# Design review: a minibinder against UPF0235 protein HQM04_01655

The binder covered a surface of strands and adjoining loops on the UPF0235 protein HQM04_01655 from Magnetococcales. Arginines and a lysine made much of this surface positively charged, while leucine and alanine side chains formed a small nonpolar patch. All structures and outcomes here were computed, so however plausible they seem, none was measured.

Target sequence: MAEPESVQDILPGRWQEGDWHIEVRVQPRASRVAVLGMQGTAIKIALTAPPVEGAANQALCHWLAEQLRVAKSRVQLLAGEQSREKRLRVQAVDAGAVKAFCQRWRLPGGGL

Starting binder: MSFSERLDIFDDLMNESYNAALKYMKKNGFSKEEKEEVLTLLFRGFKKKALKKFGEEYLQSLDQYADFYLDDV

The predicted pose of the binder on its target:
Amino acid sequence: MAEPESVQDILPGRWQEGDWHIEVRVQPRASRVAVLGMQGTAIKIALTAPPVEGAANQALCHWLAEQLRVAKSRVQLLAGEQSREKRLRVQAVDAGAVKAFCQRWRLPGGGL
Amino acid sequence: MSFSERLDIFDDLMNESYNAALKYMKKNGFSKEEKEEVLTLLFRGFKKKALKKFGEEYLQSLDQYADFYLDDV
Repeated sequence: MAEPESVQDILPGRWQEGDWHIEVRVQPRASRVAVLGMQGTAIKIALTAPPVEGAANQALCHWLAEQLRVAKSRVQLLAGEQSREKRLRVQAVDAGAVKAFCQRWRLPGGGL
Repeated sequence: MSFSERLDIFDDLMNESYNAALKYMKKNGFSKEEKEEVLTLLFRGFKKKALKKFGEEYLQSLDQYADFYLDDV
């Protein structure tokens, strides 16, 4: 039986210096906020119709912080301010919290 | 047109088609079962097109896409 090297190896995204880095692809103008699964290496997330790009980015980071039970300041947009393809950093988040998030949304690695 | 732009267009087409179908069916009094049948048919069509255009990676999200839209009926 092959076992994963670590929890971090089976979860989406990458771990750099204790921080979780993820690619997110946004579906705007959705009826509610939800995770829509993986699309390639990106987590696809539906957001409601935001009035401006800054508000959508803030809503995404705020929502993710709530999902992971971390302070909002720990979630940062690193790239993609004006793109549906965004890269986020979650500072010093526990791999268990990420696994629980993945389990809640049926993403890879969450069911272990 | 870039791969990312093609994905955006397809995603928008799918989202708008589901929203329009739901709006029409609610206005015209479709039963829950009838709405589910129509959305399932649309999903199968979009799934087939997505596989051809974008391959298996796009399919990974489609079950949750279907659930997302079906929860609105």

The 73-residue binder faced the target with helices 1 and 3. Each variant made one change to the template, meaning the best design up to that point, and was compared with it.

## 1. D72E

Binder Asp72, at the end of helix 3, formed a hydrogen bond with target Ser31 and a salt bridge with target Arg32. Lengthening it to glutamate left predicted affinity about the same, and the template stayed as it was. Glu72 kept these interactions and also rested against Arg32, suggesting that the site had room for either acid.

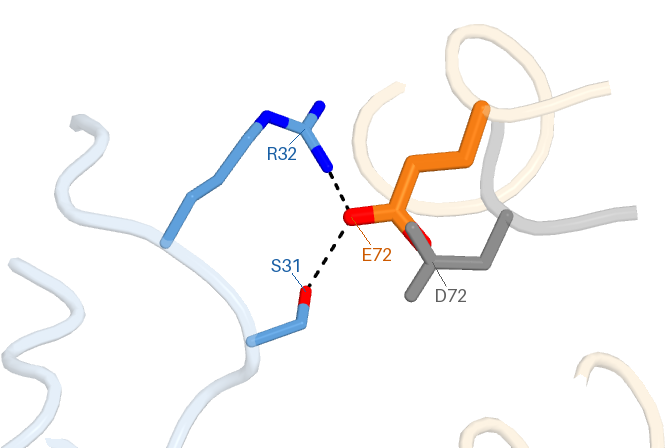
D72E beside target Ser31 and Arg32, with the old side chain in gray, the new one in orange and target residues in blue. Each close-up shows one of several predicted models, with close polar atoms joined by dashes; the description keeps to bonds found in a majority of the models.

## 2. D8W

Tryptophan replaced binder Asp8 in helix 1, which paired with target Arg25 and lay against target Arg84. Computed binding went down sharply. No reliable pose emerged, but a bulky, neutral ring was probably a poor substitute for a small acid among arginines.

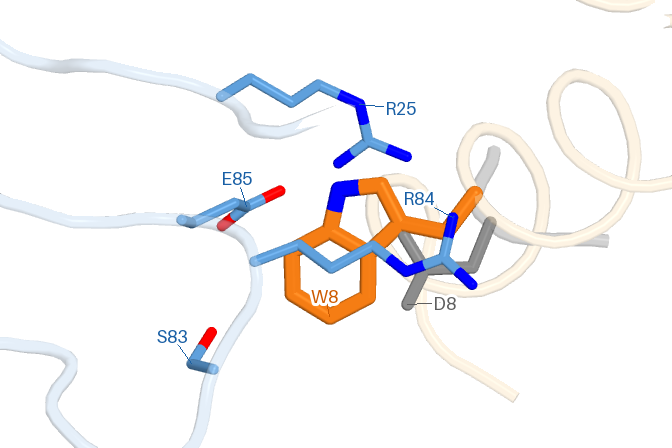
D8W laid onto the template's pose, with target Arg25, Ser83, Arg84 and Glu85.

## 3. D12Y

One turn along helix 1, binder Asp12, which formed a salt bridge with target Arg84, became tyrosine. This variant came out far behind in the prediction. Its placement was uncertain, and the likeliest cost was the lost attraction to the arginine.

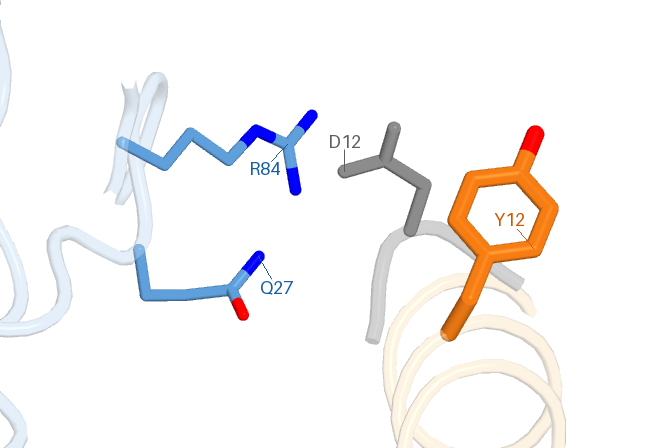
D12Y with target Gln27 and Arg84.

## 4. L7A

Binder Leu7 in helix 1 rested on target Arg25 and Gln39. With alanine there, the modelled interaction got much weaker. The new contacts could not be established, although a methyl group was presumably too short to cover the nonpolar stretches of those side chains.

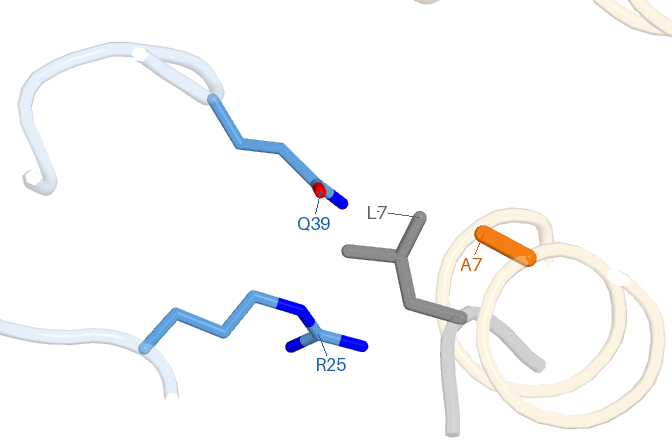
L7A with target Arg25 and Gln39.

## 5. N19K

Binder Asn19, farther along helix 1, only grazed target Arg29 and was changed to lysine. Predicted affinity was higher, and N19K entered the template. Lys19 donated a hydrogen bond to the backbone of Arg29. Its length probably let it reach a carbonyl oxygen, which would explain how a positive residue could help on a largely positive surface.

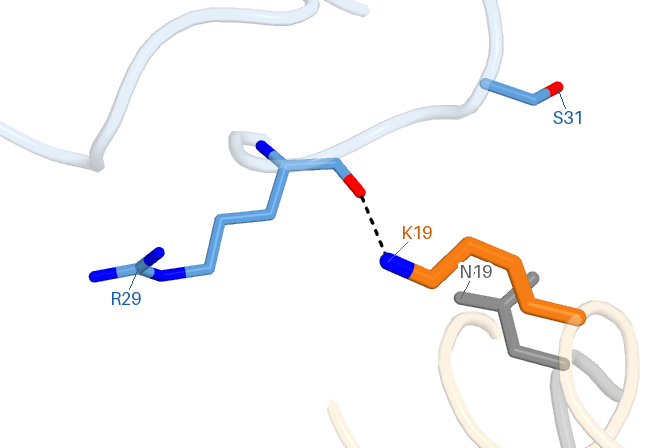
N19K with target Arg29 and Ser31.

## 6. N15I

In the new template, binder Asn15 in helix 1 touched target Gln27 and hydrogen-bonded to the backbone of target Arg29. Isoleucine in its place was expected to reduce affinity greatly. The complex could not be modelled with confidence. Isoleucine's side chain cannot form hydrogen bonds, so it may have covered a polar backbone group without satisfying it.

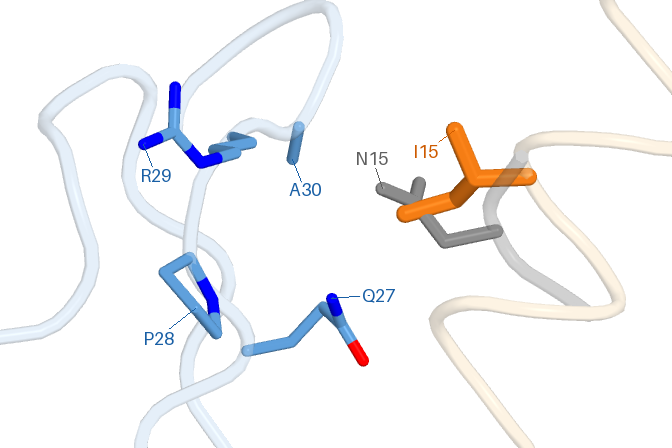
N15I laid onto the template's pose, with target Gln27, Pro28, Arg29 and Ala30.

## 7. L62A

Binder Leu62 in helix 3, which had no consistent contact with the target, was shortened to alanine. Computed binding went up markedly, and L62A joined N19K in the template.

Ala62 made no lasting contact either, but its neighbours shifted. Binder Ser61 gained a hydrogen bond to target Lys44, and binder Tyr65 settled against target Gln27. Binder Gln64 moved its hydrogen bond from the backbone of target Gly37 to that of Met38, while binder Glu57 let go of target Gly40. The smaller side chain may have allowed helix 3 to seat more favorably.

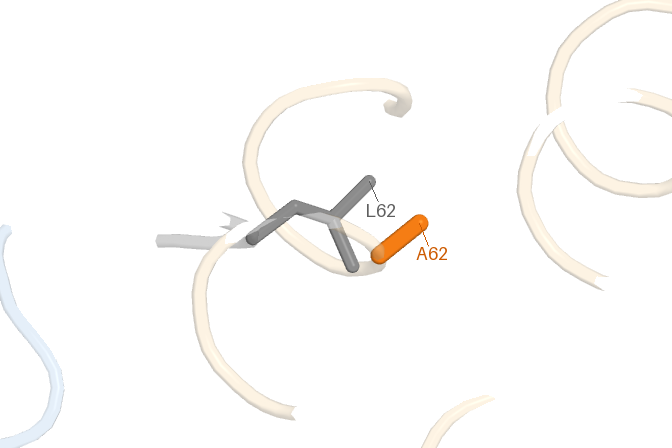
L62A, with no target residue near enough to be drawn.

## 8. D12E

Binder Asp12, by now hydrogen-bonded to target Gln27 as well as paired with target Arg84, was extended to glutamate. Predicted affinity was far lower, and no dependable pose was found. Since glutamate kept the charge, this result and D12Y together suggested that the position needed aspartate's short reach, and that charge alone was insufficient.

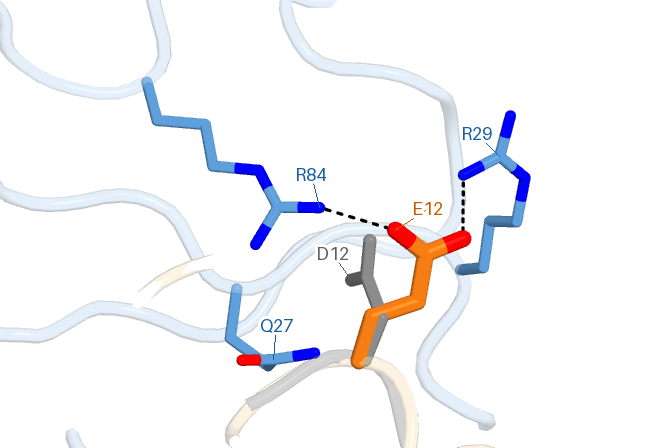
D12E with target Gln27, Arg29 and Arg84.

## 9. F68I

Binder Phe68 in helix 3 lay across target Ala30, Arg32, Ala34, Leu36 and Ala46, and its backbone hydrogen-bonded to Arg32. Isoleucine came out roughly level in the prediction, so the template kept phenylalanine. Ile68 retained the backbone bond and the packing against Ala34 and Leu36. Covering that part of the nonpolar patch was apparently enough.

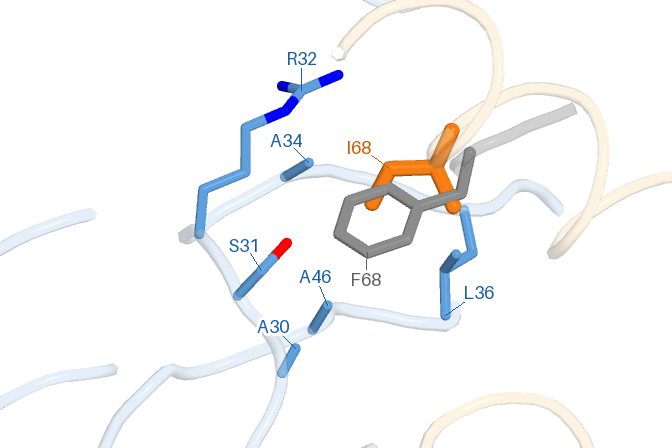
F68I with target Ala30, Arg32, Ala34, Leu36 and Ala46.

## 10. F68E

The same binder Phe68, spanning the nonpolar patch beside target Arg32, was next changed to glutamate. The modelled interaction became far weaker, with no trustworthy arrangement of the chains. Given that isoleucine was tolerated, the likely problem was placing a charge against alanine and leucine, even with an arginine nearby.

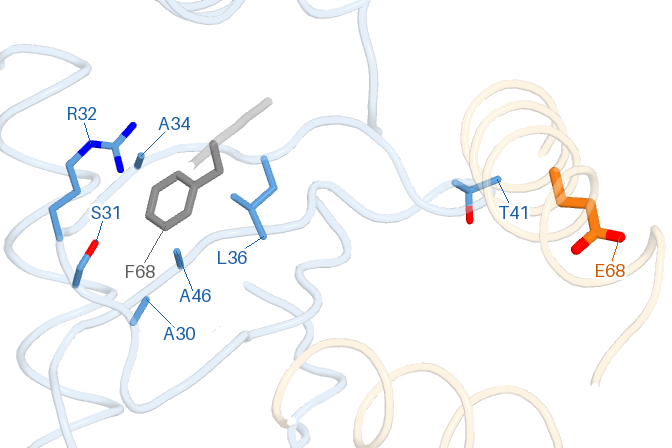
F68E laid onto the template's pose, with target residues including Ala30, Arg32, Ala34, Leu36 and Ala46.

## 11. Y69H

Histidine replaced binder Tyr69 in helix 3, which leaned on target Ser31 and hydrogen-bonded to its backbone. Computed binding dropped steeply. The pose was too uncertain to interpret, but the shorter histidine may have been unable to reach that loop.

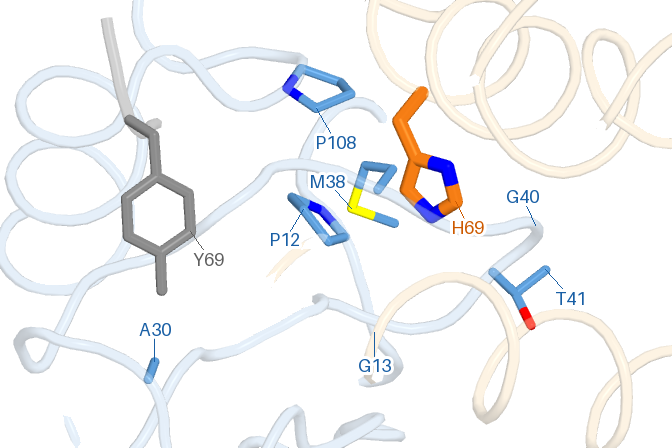
Y69H laid onto the template's pose, with target residues including Ala30, Met38, Gly40 and Thr41.

## 12. D11V

Binder Asp11 in helix 1 formed salt bridges with target Arg25 and Lys44. Changing it to valine put the variant far behind in the prediction. No clear binding mode remained, probably because valine offered nothing to balance those neighbouring positive charges.

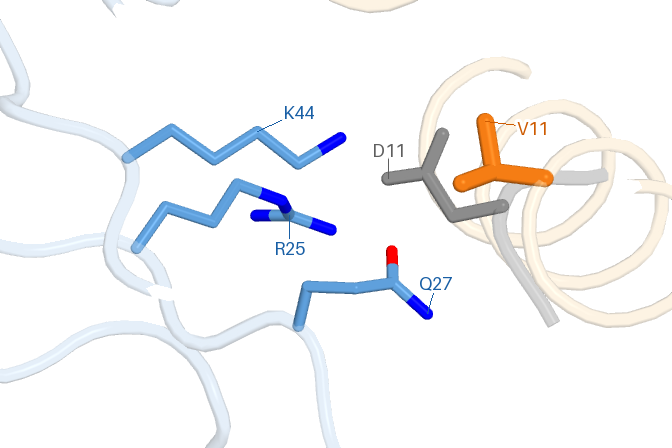
D11V with target Arg25, Gln27 and Lys44.

## 13. E57D

Binder Glu57 in helix 3, without a stable target contact since L62A, was shortened to aspartate. Predicted affinity was much lower. Asp57 also had no regular partner, yet hydrogen bonds disappeared from binder Ser61 to target Lys44, and from binder Gln64 and Tyr69 to the target backbone. Aspartate favors helices less than glutamate and may have unsettled helix 3, though the contacts did not reveal the cause.

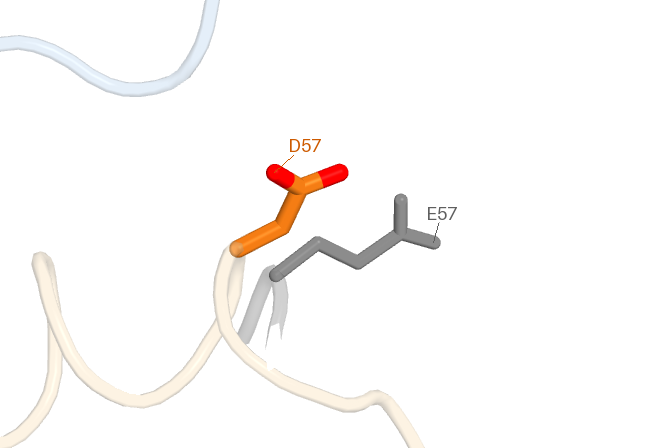
E57D, with no target residue close enough to appear.

## 14. Y65R

Binder Tyr65 in helix 3 hydrogen-bonded to target Gln27 and packed against it and Leu36. With arginine there, the modelled interaction got weaker. Arg65 sat close to target Lys44, where the like charges probably repelled. Binder Asp11 also lost its salt bridge to target Arg25, and binder Ser61 its bond to Lys44. New salt bridges from binder Asp67 and Asp71 to target Arg106 and Arg32, respectively, apparently did not compensate.

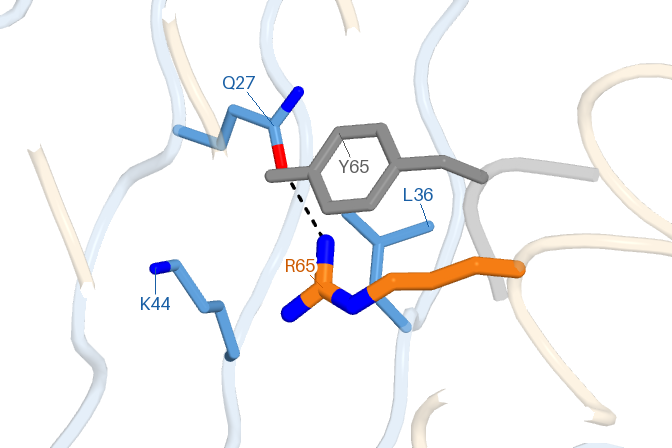
Y65R with target Gln27, Leu36 and Lys44, the template binder laid onto the new pose.

## 15. E16A

Binder Glu16 in helix 1 formed a salt bridge with target Arg29. Trimming it to alanine was expected to reduce affinity substantially. Ala16 no longer engaged the target, and binder Asn15, Ser61 and Gln64 lost contacts too, although others formed near the binder's ends. The salt bridge may have helped hold the target loop against helix 1.

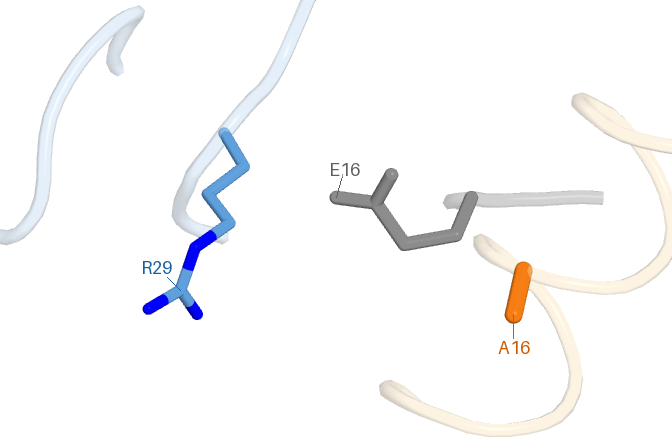
E16A with target Arg29.

## 16. F43M

Binder Phe43 in helix 2, which had no persistent contact with the target, became methionine. The variant came out ahead in the prediction, and F43M was kept. Met43 likewise stayed off the interface, while binder Asp71 gained a salt bridge with target Arg32. That bridge had also appeared with Y65R and E16A, so it was an incomplete explanation, and altered packing within the binder may have contributed.

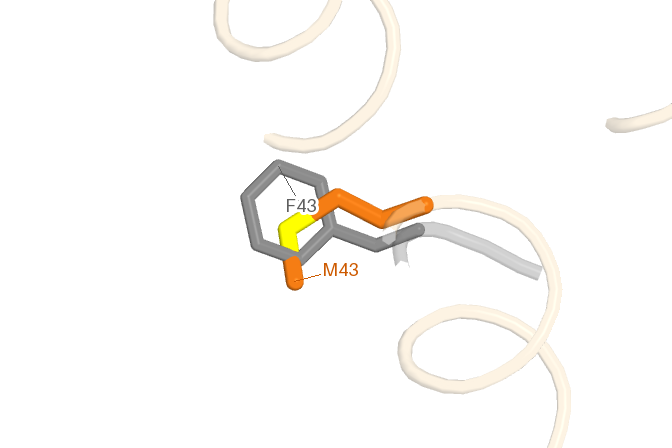
F43M, with no target residue within drawing range.

## The final design and what the target wants

The best design combined N19K, F43M and L62A. It came out far ahead of the starting binder in the prediction, with a confidently modelled interface.

Final binder: MSFSERLDIFDDLMNESYKAALKYMKKNGFSKEEKEEVLTLLMRGFKKKALKKFGEEYLQSADQYADFYLDDV

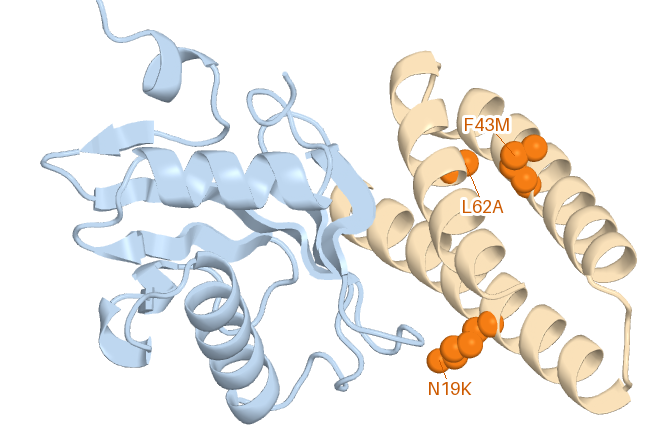
The final complex, with the target in pale blue, the binder in pale orange and the side chains changed by N19K, F43M and L62A as orange spheres.

On binder helix 1, the predictions favored aspartates at positions 8, 11 and 12, facing target Arg25, Lys44 and Arg84, with Leu7 packing alongside. Binder Asn15 and Lys19 supplied hydrogen bonds to the backbone of the target loop around Arg29. Binder Glu16 was also preferred to alanine, although its salt bridge was not among the final contacts.

On binder helix 3, they favored a sizeable nonpolar residue at position 68, either phenylalanine or isoleucine, over target Ala34 and Leu36. Tyrosines at binder positions 65 and 69 suited target Gln27 and Ser31, respectively, and either acid served at position 72. Away from direct contact, binder Ala62, Met43 and Glu57 were preferred, probably for their effects on the binder's own shape.

The predictions argued against removing the helix 1 acids, shrinking binder Leu7 or Tyr69, making position 15 nonpolar, putting a charge on the nonpolar patch, or setting a positive residue beside target Lys44. Even exchanges between aspartate and glutamate called for caution, leaving computed binding level at position 72 but sharply lower at 12 and 57.